# Side-chain replacements in a minibinder against a DUF6294 domain-containing protein

The starting design is a 77-residue minibinder that lays two helices across the strands and neighbouring loops of a bacterial DUF6294 domain-containing protein. Nothing here rests on measurement: every structure and outcome is a prediction.

Target sequence: MLEHESPLSSTSDEPQVPRKFERDDIQTRDLMWSAPIHHGDCKLSGLIFGTLDNGPTFRFRSDGTCELLARFYSSDSDDAWVIHNLYLKDVNGTVLFTMPKFSSPGTVTPNQVIDWVRPLLYPAIYFPWITQVTITSSC

Starting binder: QSLETMRNAAKVANLYFELLEKAEKAGLKDLADYYSDKINGIQDELANGVDYSDEEAVEKRVKEIEKEIKKFEKENQ

Co-folded model of the target and the binder:
């Protein structure tokens, strides 16, 4: 079956490669913006791994781990991308869990790009139901 | 952070999520705040590169929190 990396709201599904070890039973689901998002002088985009410049990605694992995978740009030397709320939602848009506030590293030079990989934790019981992510941000 | 470190941290954090839910259901706000602070602390540690790869230390911590869960259940449920 297909891997993952579906845009929000458009998919799901499981790759069906037999697992070899207990630790390999962890499922992963990526939820990604289809394009960079902007806030004033700031831009939050996806990490490049041989692909086009996409939006930020939240990678959820069935063990209760999550990672934000993003690239933060600012034209200013003293900016940080602040995520005030990260809402984990089910297919109906109901909020299952709200992550507390977190922030990127701050820029120290103008026009700086920072690769932002942020580990996050959430209640693992919600993994089967998370299909959407929305954020409130400032920069 | 390695997947191993994140998974070990998640083991600890998910027990605190369970205690947080129990404290919230019981209306014990100060206790719920305490557990929320523990979870946030683990996330901050991971973001700052703290290593959770010592499986014996993680297992000891897990067992301590599991005892706390059982104590909560005995006293409140």
């Amino acid at each position: 079956m297909l891997e993952h990396e579906s845009p929000l709201s458009s998919t799901s599904d499981e790759p069906q490669v037999p697992r070899k070890f207990e630790r390999d039973d962890i499922q992963t689901r990526d939820l990604m913006w289809s394009a960079p998002i902007h806030h004033g002088d700031c831009k939050l985009s996806g990490l490049i791994f041989g692909t086009l410049d996409n939006g930020p990605t939240f990678r959820f694992r069935s063990d209760g781990t999550c990672e934000l995978l993003a690239r933060f740009y600012s034209s200013d030397s003293d900016d940080a991308w602040v995520i005030h709320n990260l809402y984990l939602k089910d297919v109906n848009g109901t909020v299952l869990f709200t992550m507390p506030k977190f922030s990127s590293p701050g820029t120290v030079t103008p026009n700086q790009v920072i690769d932002w990989v942020r580990p996050l934790l959430y209640p693992a019981i919600y993994f089967p139901w998370i299909t959407q992510v929305t954020i409130t941000s400032s920069c | 952070q390695s997947l191993e470190t994140m998974r070990n941290a998640a083991k600890v954090a998910n027990l605190y999520f369970e205690l947080l839910e129990k404290a919230e259901k019981a209306g014990l706000k100060d206790l719920a705040d305490y557990y929320s602070d523990k979870i946030n602390g683990i996330q901050d540690e991971l973001a700052n590169g703290v290593d959770y790869s010592d499986e014996e230390a993680v297992e000891k911590r897990v067992k301590e929190i599991e005892k706390e869960i059982k104590k909560f259940e005995k006293e409140n449920q």

The interface centres on target L121, a strand residue surrounded by binder A13 and F17 from helix 1 and I42, Q43 and L46 from helix 2. Near the start of helix 1, binder L3 leans on target R61, and binder M6 covers target T65, E67 and P119. Salt bridges flank this patch, joining binder R7 to target D63 and binder D44 to target R118. Binder N14 and Q43 hydrogen-bond to the target backbone.

## F17L

Set against the starting design, the F17L variant is predicted to bind far worse. Binder F17 lies against target F97, L121, Y122 and P123, a largely hydrophobic patch where strand meets loop. With leucine there, the binder cannot be placed reliably. Leucine is nonpolar but smaller and branched, which suggests that the patch needs the breadth of a flat ring. The starting design remains the running best.

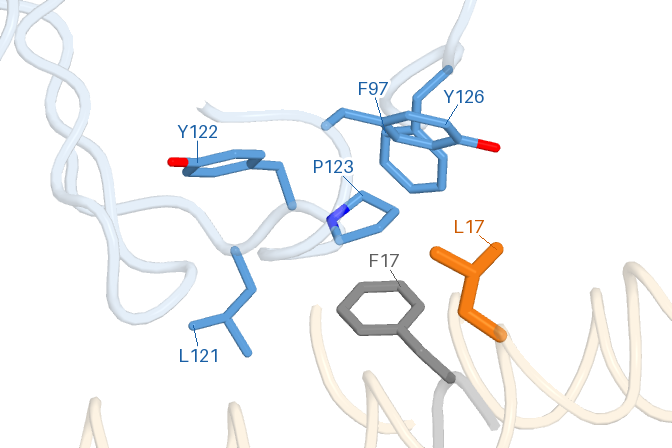
Binder F17L, with the old side chain in gray, the new one in orange, and target F97, L121, Y122, P123 and Y126 in blue. Each close-up shows one of several predicted models, with close polar atoms joined by dashes; the discussion ignores those that don't recur across predictions.

## I42L

The binder bearing I42L is predicted to outperform the running best. Isoleucine on helix 2 rests against target L121, whereas leucine only grazes it, so the contacts do not explain the gain. Leucine generally suits a helix better than a beta-branched residue, though any such benefit may depend on the surrounding sequence. I42L is carried forward.

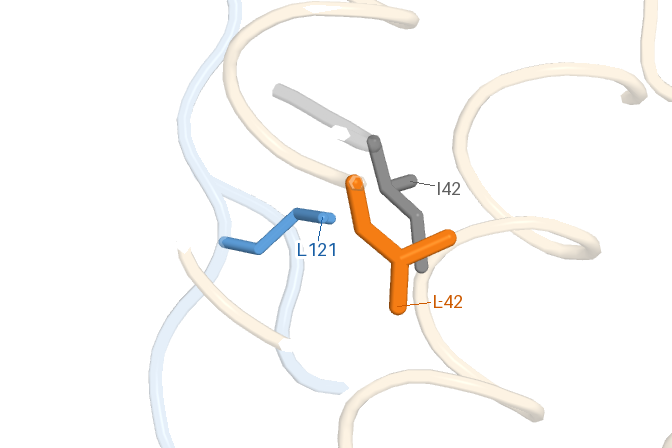
Binder I42L beside target L121.

## N14I

For N14I, the computed verdict is weaker binding. Binder N14, on helix 1, hydrogen-bonds to the backbone of target A124. Isoleucine has no polar group to offer and finds no lasting partner. Binder L42 settles against target L121, but the salt bridge from binder R7 to target D63 disappears. The polar losses probably outweigh the added packing, and N14 stays.

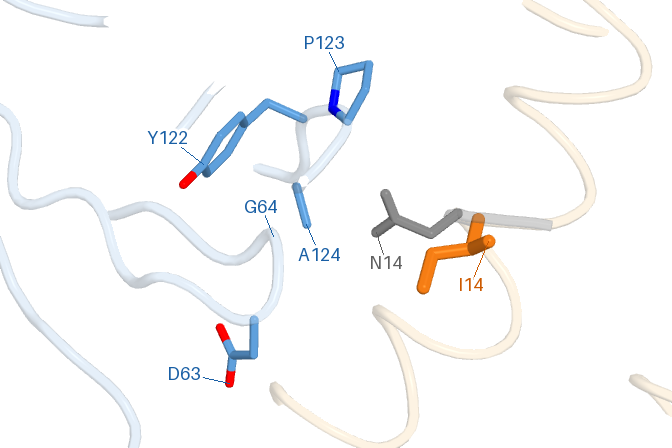
Binder N14I with target D63, G64, Y122, P123 and A124.

## L3E and F17V

L3E with F17V gives a far worse predicted binder. In the running best, binder L3 lies against target R61 and binder F17 covers the patch around target F97. Glutamate could in principle pair with arginine, but the modelled complex is too uncertain to show whether it does. This variant alone cannot divide the loss between the replacements, and neither is kept.

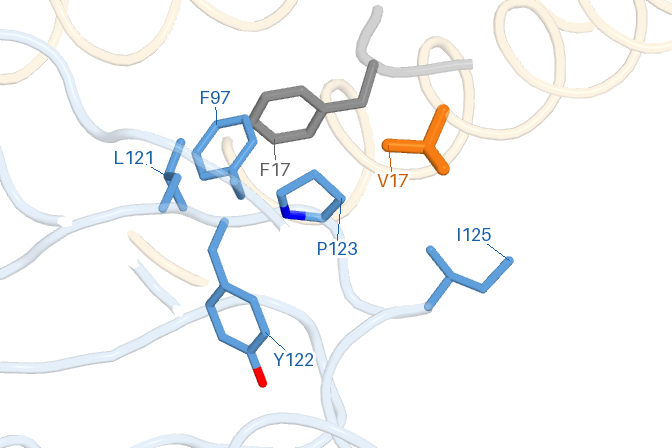
The binder's F17V replacement with target F97, L121, Y122, P123 and I125.

## F17E

According to the prediction, F17E makes the binder far worse at holding the target. No dependable binding arrangement emerges. Glutamate removes the ring that meets target F97 and L121 through P123, and burying a charge there would probably be costly. The running best keeps F17.

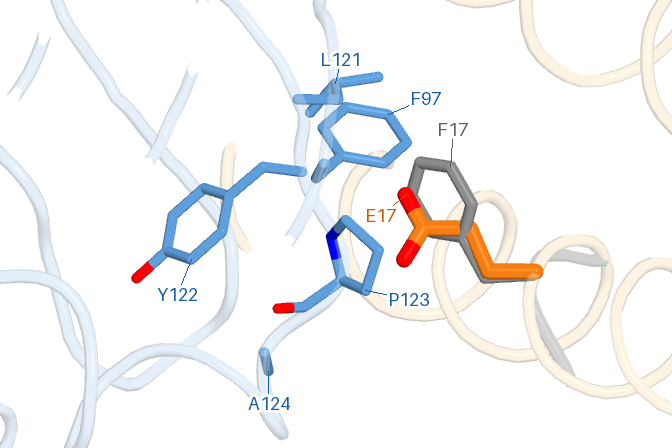
Binder F17E, with the variant superimposed on the earlier design's pose, beside target F97, L121, Y122, P123 and A124.

## F17V

Compared with the running best, F17V alone is judged far worse in predicted binding. Valine is presumably too short to span the surface that phenylalanine covers, and the binder's position again becomes uncertain. F17V is therefore enough to cause a large loss without L3E, whose own effect remains unknown. The variant is set aside.

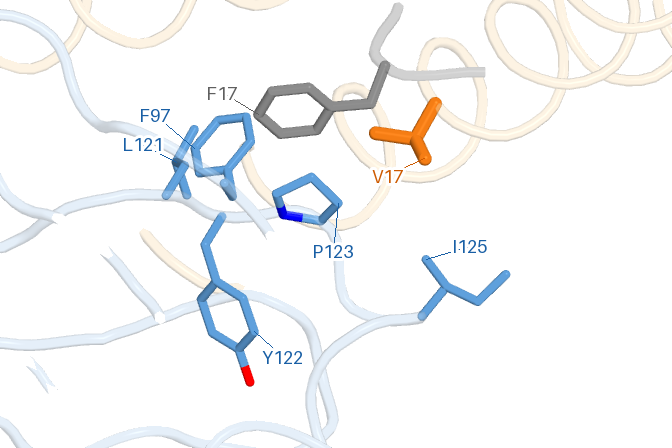
Binder F17V alongside target F97, L121, Y122, P123 and I125.

## F17M

The binder bearing F17M is expected to fall far short of the running best. Methionine is long, flexible and nonpolar, often a reasonable substitute for phenylalanine, yet it yields no trustworthy placement on the target. Reach and hydrophobicity apparently cannot stand in for a rigid aromatic face against target F97, Y122 and P123. F17 stays.

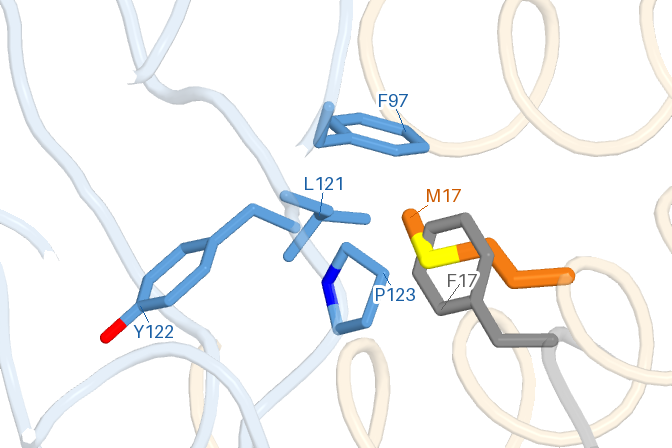
Binder F17M with target F97, L121, Y122 and P123.

## R7L and N8Q

The pair R7L and N8Q is predicted to be strongly destabilizing for binding. On helix 1, leucine at position 7 still touches target D63 but cannot form the arginine's salt bridge. Binder position 8 has no persistent contact as either asparagine or glutamine. Losing the charge pair is the likelier cause, although neither replacement is tested alone. Both are dropped.

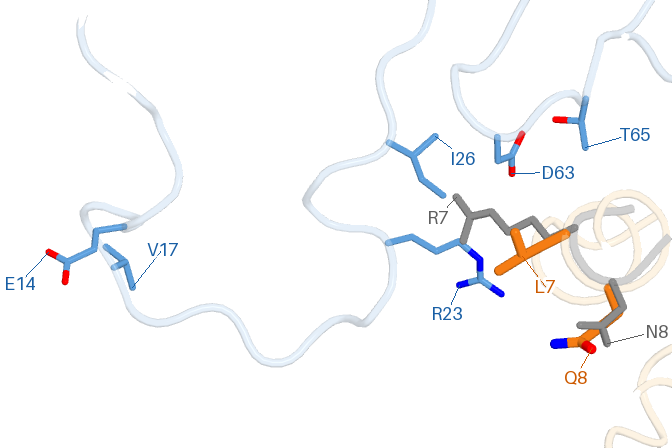
Binder R7L and N8Q with target E14, V17, R23, I26, D63 and T65.

## L3F

L3F gives a worse binder in the prediction. Binder L3 rests on target R61, whose side chain offers a nonpolar stretch beneath its charged tip. Phenylalanine holds no consistent contact with the target, perhaps because its ring fits poorly at this end of helix 1. The running best retains L3.

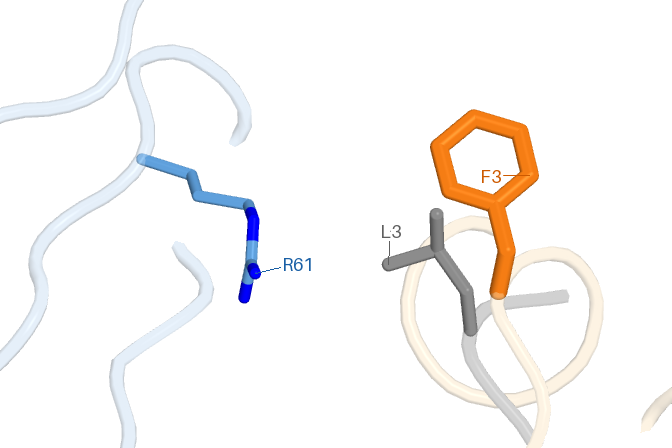
Binder L3F beside target R61.

## L42P

According to the prediction, L42P leaves the binder far less able to hold the target. Proline brushes target L121 just as lightly as leucine does, and the losses appear elsewhere: binder L3, M6 and L46 part from target R61, E67 and P119, respectively. Proline lacks the backbone hydrogen-bond donor that a helix relies on, so it probably distorts helix 2 and shifts how both helices sit. L42 stays.

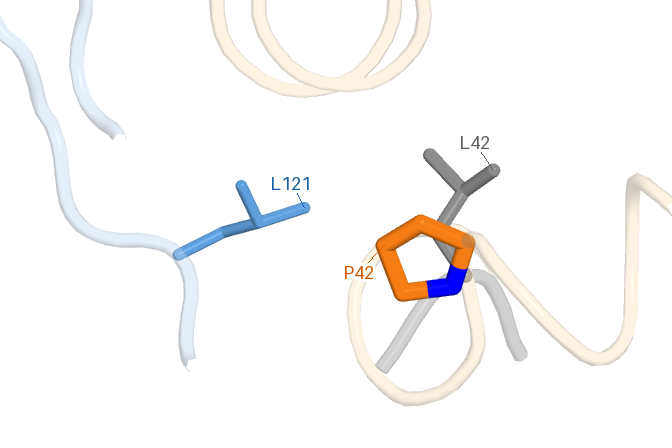
Binder L42P beside target L121.

## Q1F and F17N

The variant combining Q1F and F17N is computed to bind far worse than the running best. Beforehand, binder Q1, in the N-terminal loop, touches target P119, and binder F17 occupies its hydrophobic patch. Afterwards the complex is too poorly defined to assign contacts. A small polar residue at position 17 is the natural suspect given the earlier variants, but Q1F may contribute. Neither is carried forward.

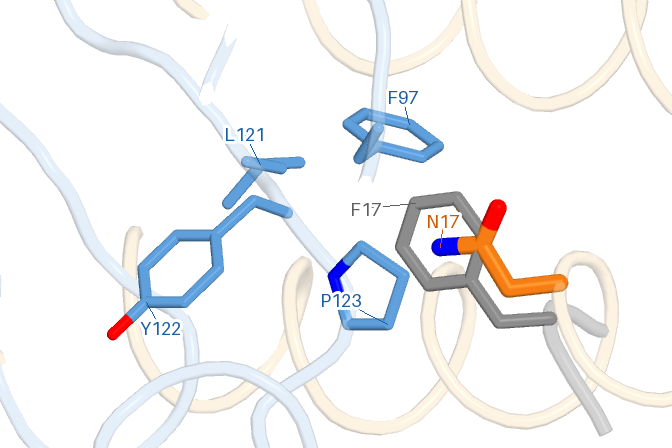
The binder's F17N replacement with target F97, L121, Y122 and P123.

## N14Q

The binder bearing N14Q is predicted to outperform the running best. Glutamine preserves the hydrogen bond to the backbone of target A124, also bonds to the backbone of target Y122, and lies against target P123 and A124. Binder L42 closes onto target L121 as well. The extra methylene seems to give the amide better reach along this stretch of backbone, which nonpolar isoleucine cannot engage. The running best now carries I42L and N14Q.

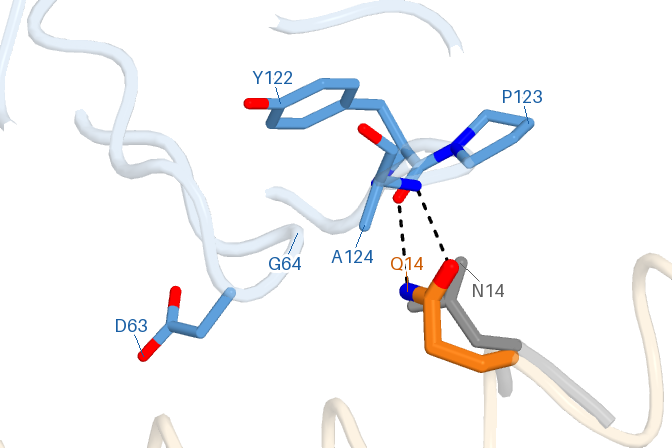
Binder N14Q with target D63, G64, Y122, P123 and A124.

## D44P and A47F

For D44P with A47F, the computed verdict is much weaker binding. On helix 2, binder D44 pairs with target R118, and binder A47 sits against target R118 and P119. Neither new residue maintains a contact, and binder M6, L42 and L46 also lose target E67, L121 and P119, respectively. Proline removes the charge and may bend the helix, while phenylalanine may be too bulky for the alanine's place. These effects cannot be separated, and both replacements are discarded.

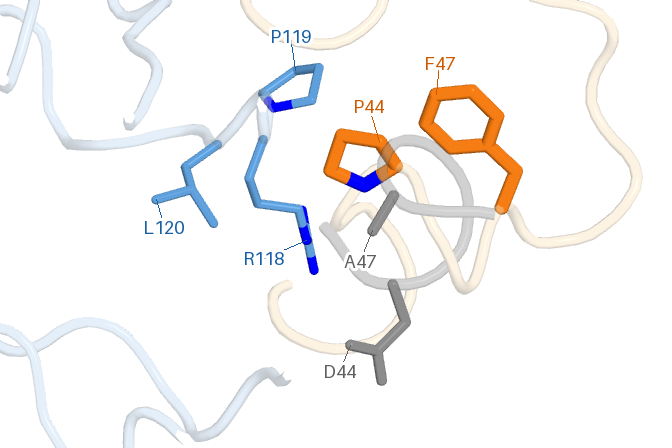
Binder D44P and A47F, with the old binder superimposed on the new pose, beside target R118, P119 and L120.

## L42I

L42I brings essentially no change in predicted binding. It restores the starting residue, and with binder Q14 present both isomers rest against target L121. Leucine's earlier advantage thus seems to depend on context, for reasons the contacts do not reveal. The running best keeps L42.

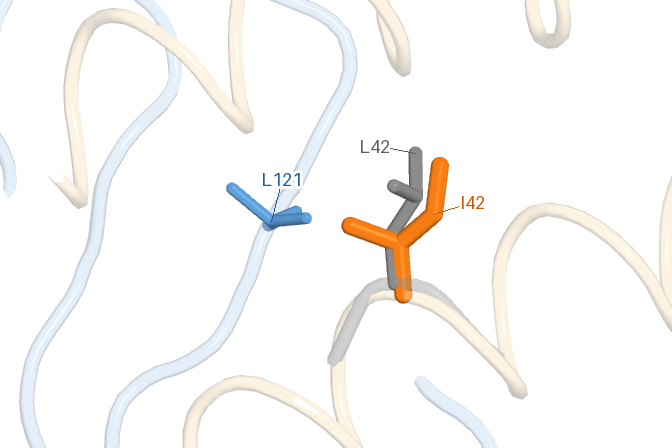
Binder L42I beside target L121.

## F17I

According to the prediction, F17I makes the binder far worse at holding the target. Here the new contacts can be read: isoleucine still meets target F97, Y122 and P123 but no longer reaches L121. The ring's value may lie in covering the whole patch at once, tying it to the centre of the interface. F17 is retained.

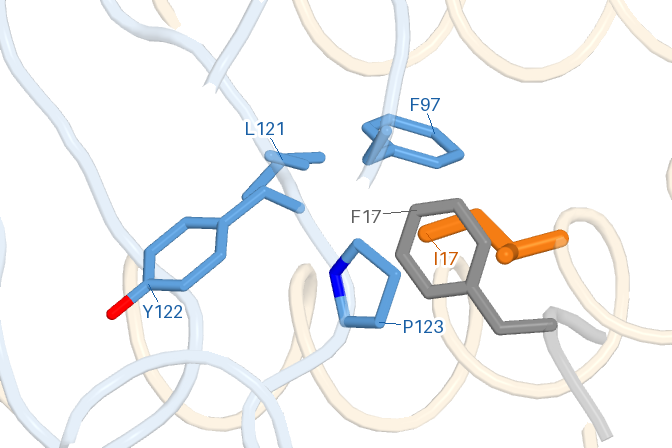
Binder F17I with target F97, L121, Y122 and P123.

## L42Y

Against the running best, the L42Y variant is judged about equivalent in predicted binding. Tyrosine only skims target L121, where leucine makes fuller contact. That so different a side chain is tolerated suggests that position 42 adds little direct grip, provided the helix stays intact. The running best is unchanged.

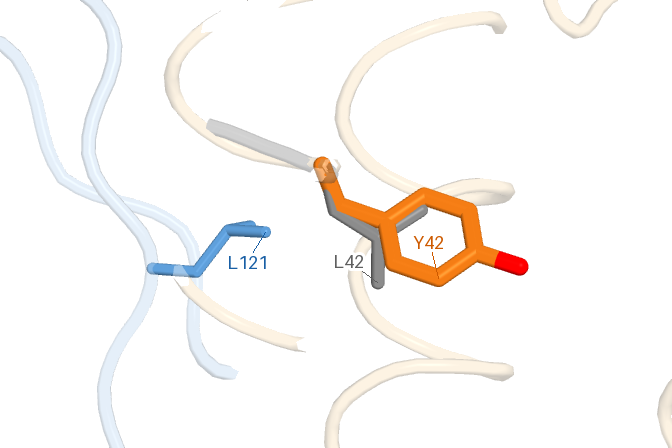
Binder L42Y beside target L121.

## A10S and Q43M

The binder bearing A10S and Q43M is predicted to outperform the running best. On helix 1, A10 makes only glancing contact with target D63, G64, T65 and L121, while serine hydrogen-bonds to the D63 backbone. On helix 2, methionine gives up the hydrogen bond from Q43 to the backbone of target L121, but stays against target L120 and L121 and extends to P100. Binder Q14 loses its packing against target P123, as does binder L42 against target L121.

The new polar anchor, the wider nonpolar coverage, or both may outweigh these losses. Neither replacement can take the credit alone, and both are kept.

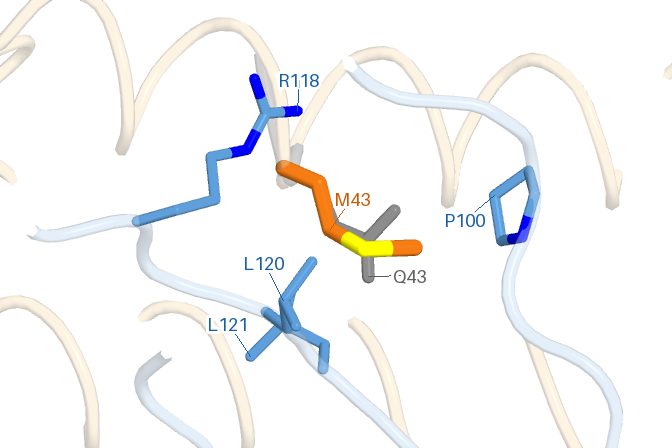
The binder's Q43M replacement with target P100, R118, L120 and L121.

## The design with A10S, N14Q, I42L and Q43M

The best design overall carries these four replacements. It is predicted to bind far better than the starting design, and its interface is modelled with confidence.

Final binder: QSLETMRNASKVAQLYFELLEKAEKAGLKDLADYYSDKINGLMDELANGVDYSDEEAVEKRVKEIEKEIKKFEKENQ

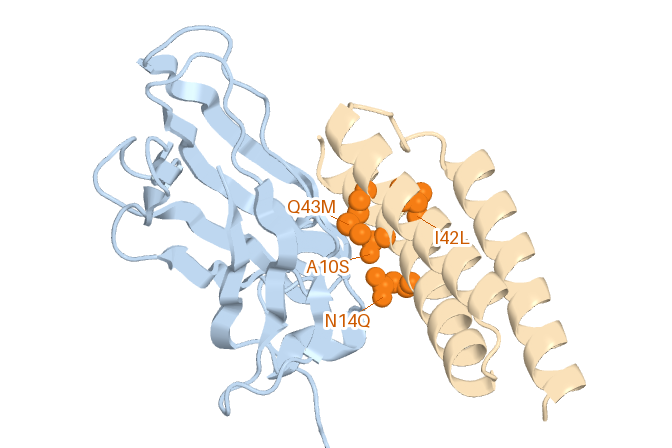
The whole final complex, with the target in pale blue, the binder in pale orange, and the side chains that differ from the start as orange spheres.

## What this target wants from a binder

The predictions favor a nonpolar centre around target L121, supplied by binder A13, F17, M43 and L46, with binder M6 extending the coverage to target T65, E67 and P119. The clearest preference is for phenylalanine at binder position 17. Leucine, isoleucine, valine, methionine and glutamate each cause a large predicted loss, while other aromatic residues remain untested.

Around that centre, they favor polar side chains that reach the target's backbone, especially glutamine at binder position 14 for target Y122 and A124. Serine at position 10, bonded to the backbone of target D63, is favored in combination with methionine at 43. The best design also retains complementary charges, binder R7 for target D63 and binder D44 for target R118, and a small alanine at 47, although these three are altered only in paired replacements.

Binder position 42 is comparatively permissive, accommodating leucine, isoleucine or tyrosine once Q14 is present. The predictions argue against proline within helix 2, phenylalanine in place of leucine at position 3, and trading the polar contacts at positions 7 and 14 for nonpolar side chains.